User: How does this starting minibinder sit on its target, a MerR family transcriptional regulator from Gluconobacter cerinus?

Target: MTAKTLTIGELAKASATTPRTLRHFEALGLIKPSRSENGRRVYTLQTISTLARMFLLKRMGFSLAEIRPWN

Starting design: MSWWERLRRVLPEELREEADKIVEAAARVSPEARELAINEVIATYAIVQLARKRGISLAELMREYYELRKNGGSESEQVEEMLERLEEAQ

Modelled complex:
Amino acid sequence: MTAKTLTIGELAKASATTPRTLRHFEALGLIKPSRSENGRRVYTLQTISTLARMFLLKRMGFSLAEIRPWN
Amino acid sequence: MSWWERLRRVLPEELREEADKIVEAAARVSPEARELAINEVIATYAIVQLARKRGISLAELMREYYELRKNGGSESEQVEEMLERLEEAQ
Repeated sequence: MTAKTLTIGELAKASATTPRTLRHFEALGLIKPSRSENGRRVYTLQTISTLARMFLLKRMGFSLAEIRPWN
Repeated sequence: MSWWERLRRVLPEELREEADKIVEAAARVSPEARELAINEVIATYAIVQLARKRGISLAELMREYYELRKNGGSESEQVEEMLERLEEAQ
């Protein structure tokens, strides 16, 4: 059984967000992609957990600065 | 009623809407992704509520959560333990 990885488009759908938002989070160091054998940006299923936490904390009123130590 | 349905009832309506969105999106990927999203939603809520009841910062509570994850069983068990701690703090 191979490890499941996601493209940025698949991750965006799986996290109810957009690739633009995900690239913003990556630039801020809040998420970290890997590269596939083709050199394509990929993410793991664990990134879904990270995003779930981030979005819920944002809904609860926490800033990204307050969220960053969680990551 | 499923475990998730019981637990989501403790969320305020605004958070429940966000949580449902997150969980439903993850479910379209796989059952594993759905479970990851569910566990994280509940754990995050429980941790924030515990921090507020104990009067400590989120950063301080991160240490407790990290140690629990290192030493605990499945993420479901970790979430249940966090909820028990929340109830004890009431």

Reply: All structures and effects on binding here are computed predictions, not measurements. Binder helix 2 runs past target residues 14 to 16, Ala52, Leu56, Arg59 and Met60. Helix 3 covers the target from Leu45 to Phe62, with binder Glu40 forming a salt bridge to target Arg53. Helix 4 reaches target Phe62 and Trp70.

User: What does E14D/I22F/E40L do?

Reply: It is predicted to be severely damaging, and the design has no reliable placement. Leucine cannot form binder Glu40's salt bridge, and phenylalanine may crowd target Ala52, where Ile22 sits. Binder Glu14 only grazes target Arg59. Individual effects cannot be separated.

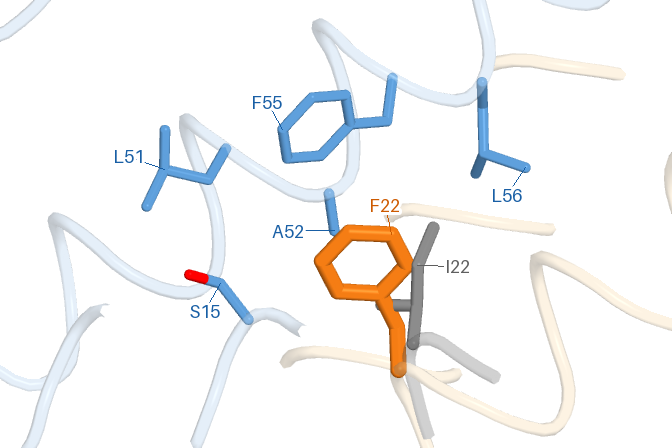
I22F near target Ala52, Phe55 and Leu56, with the old side chain gray, the new one orange and target residues blue. Each close-up shows one of several predicted models, with close polar atoms joined by dashes; a bond that most other predictions lack is treated as absent in the text.

User: And L15I?

Reply: It is predicted to be tolerated. Isoleucine keeps target Arg59 and Met60 but loses Leu56, while binder Glu32 picks up target Leu45. Either greasy shape seems adequate, and the starting design remains the incumbent.

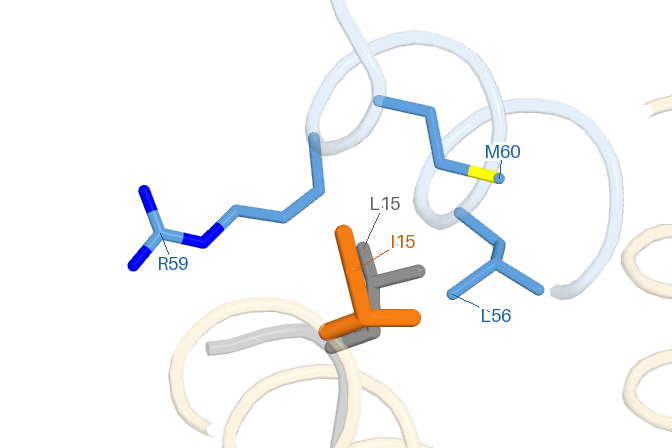
L15I with target Leu56, Arg59 and Met60.

User: What about V29E?

Reply: Predicted binding is improved, making this the incumbent. Binder Val29 touches target Ala14, and the longer glutamate reaches Leu6 too. Extra reach may help, as might a negative charge near target Lys4.

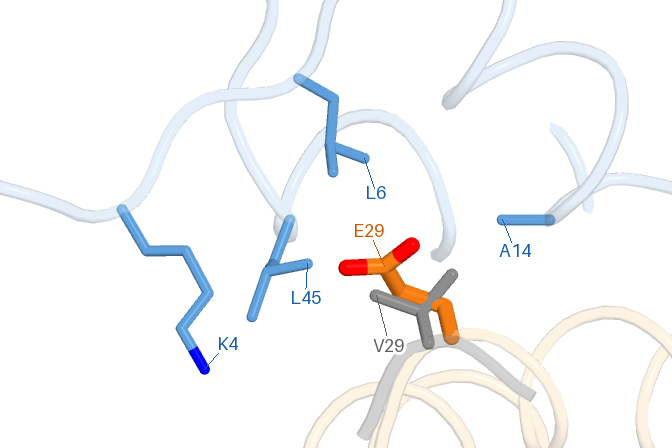
V29E with target Lys4, Leu6, Ala14 and Leu45.

User: How does M62V fare on that background?

Reply: Predicted binding is unchanged, so it is not kept. Valine lies against target Trp70 as methionine does, and binder Thr44 now meets that ring too. A shorter hydrophobic side chain apparently suffices.

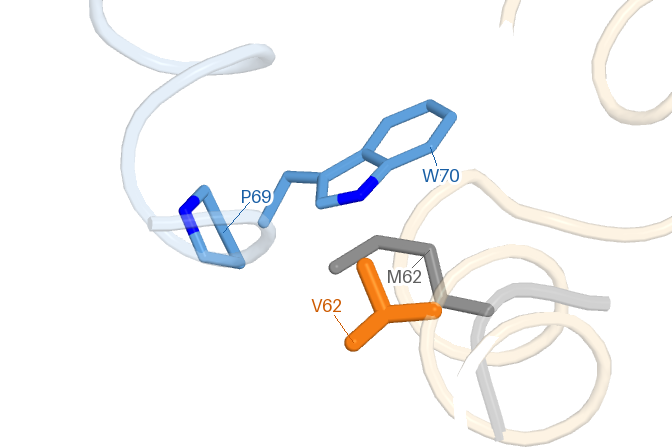
M62V with target Pro69 and Trp70.

User: And K21R/I22V/M62V?

Reply: The combination is predicted to be tolerated, leaving the incumbent in place. Binder positions 21 and 62 retain target Ala16 and Trp70, while position 22 trades Ala52 for Phe55. Binder Glu18 also gains Phe55, but Glu40 loses target Ala52 and Tyr45 loses target Met60. These shifts may cancel.

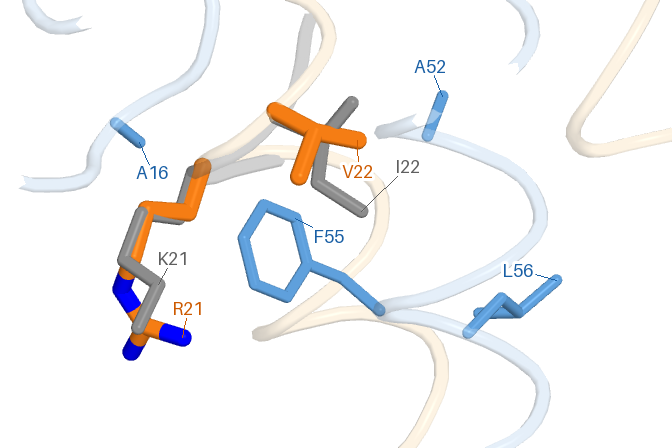
I22V/K21R with target Ala16, Ala52, Phe55 and Leu56.

User: What happens with E14I/E40I/V48I?

Reply: Predicted binding is sharply reduced, with no dependable pose. Binder Glu14 and Glu40 lie against target Arg59 and Arg53, and isoleucine offers neither arginine a countercharge. Binder Val48 also grows beside target Met60 and Phe62. Any of these could contribute.

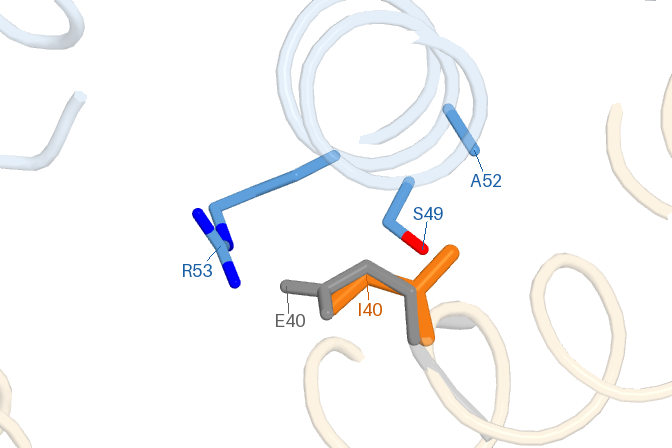
E40I with target Ser49, Ala52 and Arg53.

User: What does E18I do?

Reply: It is predicted to be tolerated and is not adopted. Both side chains rest against target Arg59, suggesting that this contact relies more on the arginine's hydrocarbon stem than on its charge.

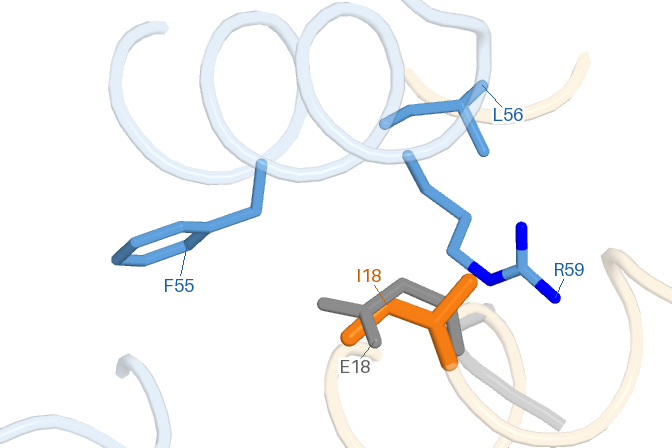
E18I with target Phe55, Leu56 and Arg59.

User: How about L15F/T44G/Y45M?

Reply: This is predicted to be highly damaging, and the placement becomes uncertain. Glycine removes the binder side chain covering target Leu56 and Leu57 and may weaken the helix. The other mutations reshape both sides of a hydrophobic contact with target Met60, so the cause is unresolved.

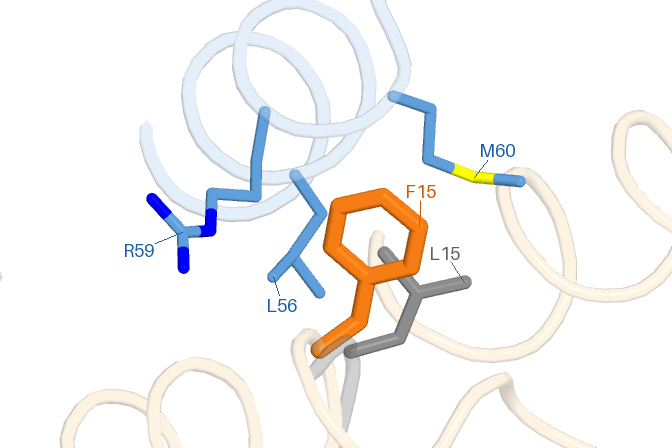
L15F with target Leu56, Arg59 and Met60.

User: And I22D/A26R/R69G?

Reply: Predicted binding is greatly reduced, without a trustworthy pose. Aspartate brings charge to a greasy contact with target Ala52. Arginine adds bulk where binder Ala26 makes a backbone hydrogen bond with target Ala14. Any relief from removing binder Arg69's positive charge near target Arg53 is apparently outweighed.

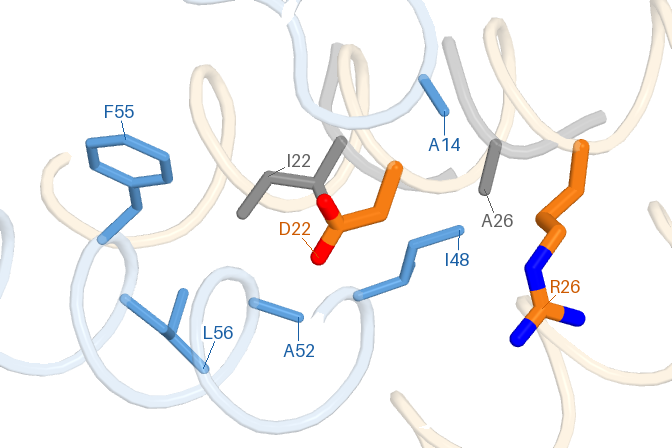
I22D/A26R, overlaid on the earlier design's pose, with target Ala14, Ile48, Ala52, Phe55 and Leu56.

User: What comes of E14R/L15P/E40D?

Reply: It is predicted to be very damaging, with no clear binding arrangement. Binder Arg14 could repel target Arg59, proline could distort helix 2 beside target Met60, and aspartate shortens the acid facing target Arg53.

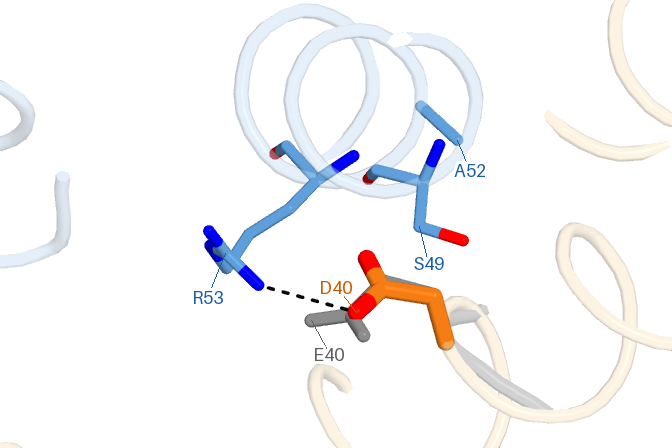
E40D with target Ser49, Ala52 and Arg53.

User: What about L15Q/A25M/E40V?

Reply: Predicted binding is much reduced, and the docking is again unreliable. Glutamine makes the contact with target Met60 polar, and valine cannot pair with target Arg53. Methionine may not fit where binder Ala25 nestles against target residues 14 to 16.

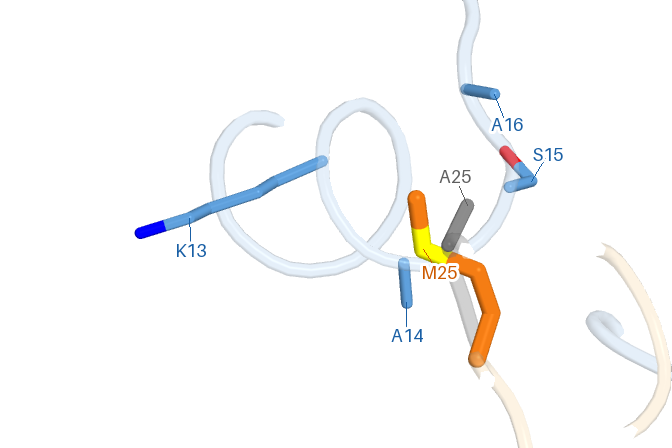
A25M with target Lys13, Ala14, Ser15 and Ala16.

User: And E40Q/T44E/Y66I?

Reply: The set is predicted to be strongly damaging and yields no convincing pose. Glutamine keeps binder Glu40's length but drops its charge, while Glu44 would put a charge against target Leu56 and Leu57. Binder Tyr66 only skims target Trp70, making it a less likely cause.

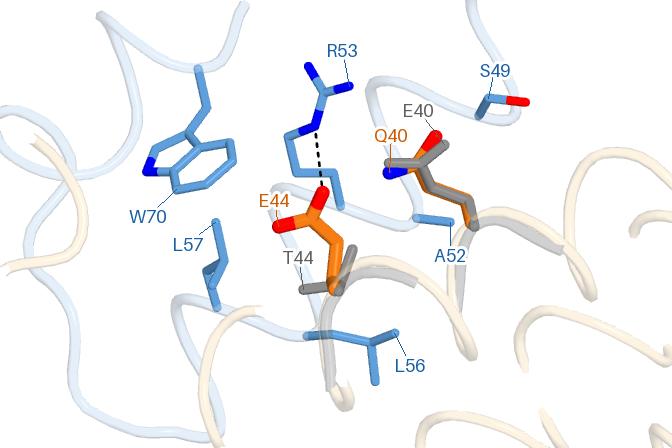
E40Q/T44E with target Ser49, Ala52, Arg53, Leu56, Leu57 and Trp70.

User: How does L15M/E29Q/R69N compare?

Reply: Predicted binding is unchanged, and the incumbent stays. Binder Met15 holds target Met60 and swaps Arg59 for Leu56, Gln29 loses target Leu6, and Asn69 removes the like charge near target Arg53. Binder Glu17 gains a salt bridge to target Arg59, while Tyr45 and Val48 slip off target Met60. Gains may offset losses, but the charge at binder position 29 does not look essential.

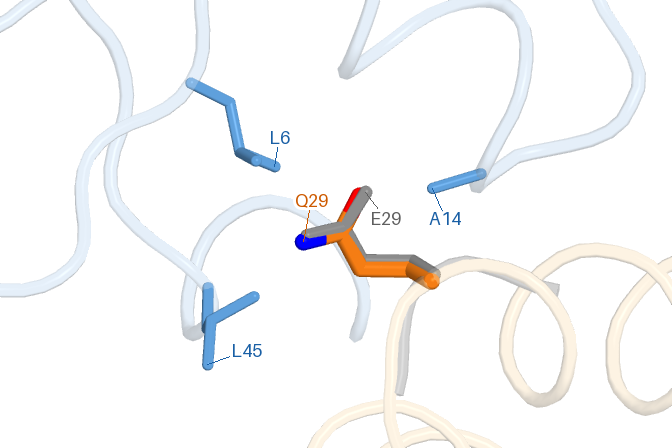
E29Q with target Leu6, Ala14 and Leu45.

User: What does W3Q/E18I/V48A do?

Reply: It is predicted to be advantageous and becomes the incumbent. Binder Ile18 adds target Phe55 to its Arg59 contact, and Ala48 retains target Met60 and Phe62. Binder Thr44, Arg52 and Leu58 gain target Arg53, Phe62 and Leu57, respectively, while Lys21 and Val41 lose target Ala16 and Leu56.

The smaller alanine may let the helices settle closer. However, binder position 3 makes no lasting target contact and E18I alone is predicted to be tolerated, so the gain cannot be assigned to one mutation.

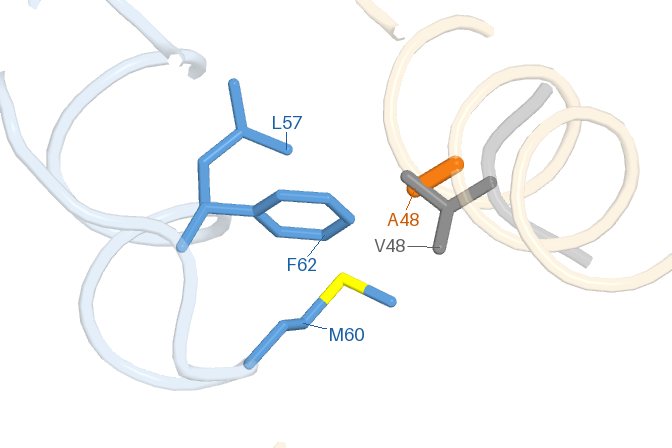
V48A with target Leu57, Met60 and Phe62.

User: And A37Q/E40D/Y66H?

Reply: Predicted binding is heavily reduced, and the pose shifts. Binder Gln37 hydrogen bonds to target Ser49, where alanine only brushes Ile48. Binder Asp40 keeps the salt bridge to target Arg53 but loses glutamate's snug fit against Ser49, Ala52 and Arg53. Position 66 stays off the interface. Binder Leu15 loses target Met60, and Ala25 loses target Ala14 and Ala16. Despite new contacts elsewhere, the salt bridge seems insufficient without the surrounding fit.

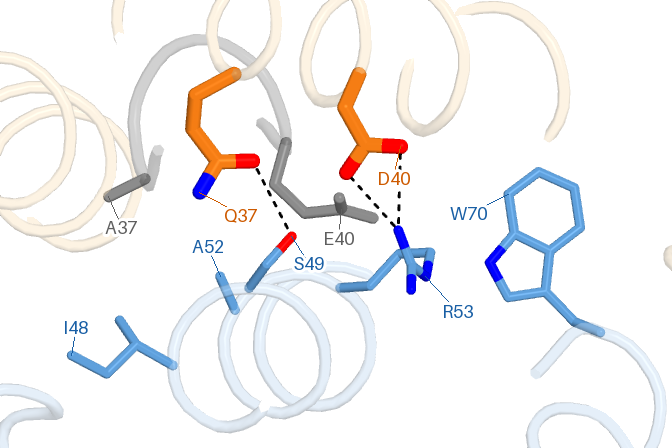
E40D/A37Q with target Ile48, Ser49, Ala52, Arg53 and Trp70.

User: What about I22V alone?

Reply: It is predicted to be tolerated and is not retained. Valine only grazes target Ala52 and its surroundings, while binder Glu29 loses target Leu6 and Glu40 loses Ala52. The contacts do not explain why this costs so little.

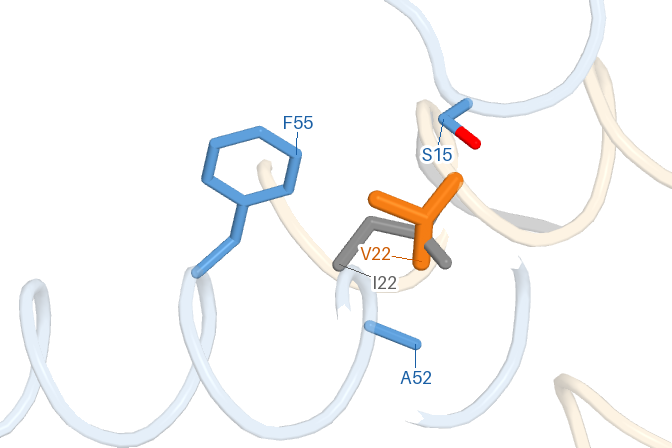
I22V with target Ser15, Ala52 and Phe55.

User: Which design is best overall?

Reply: The one carrying W3Q/E18I/V29E/V48A, whose predicted binding is greatly improved over the start. In its confidently modelled interface, binder Glu29 forms a salt bridge with target Lys4, and binder Arg52 hydrogen bonds to the backbone of target Met60.

Final design: MSQWERLRRVLPEELREIADKIVEAAARESPEARELAINEVIATYAIAQLARKRGISLAELMREYYELRKNGGSESEQVEEMLERLEEAQ

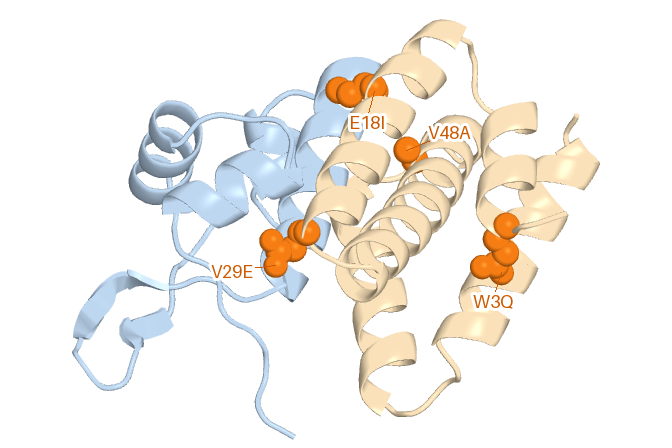
The final complex, with the target pale blue, the binder pale orange and side chains that differ from the start as orange spheres.

User: What does this target want from a binder?

Reply: The predictions favor hydrophobic cover over target Phe55, Leu56, Leu57, Met60, Phe62 and Trp70. On the binder, that means leucine, isoleucine or methionine at 15, isoleucine or valine at 22, and methionine or valine at 62, supported by Ile18, Thr44, Tyr45 and Leu58. They favor small residues at 25, 26 and 48, and a long polar one, preferably glutamate, at 29.

Above all, they favor keeping binder Glu40 against target Arg53. Every design replacing it has far weaker predicted binding, though each carries other mutations too. With the same caveat, they argue against bulk at binder positions 22, 25 and 26, charge at 22 or 44, and proline or glycine within the contacting helices.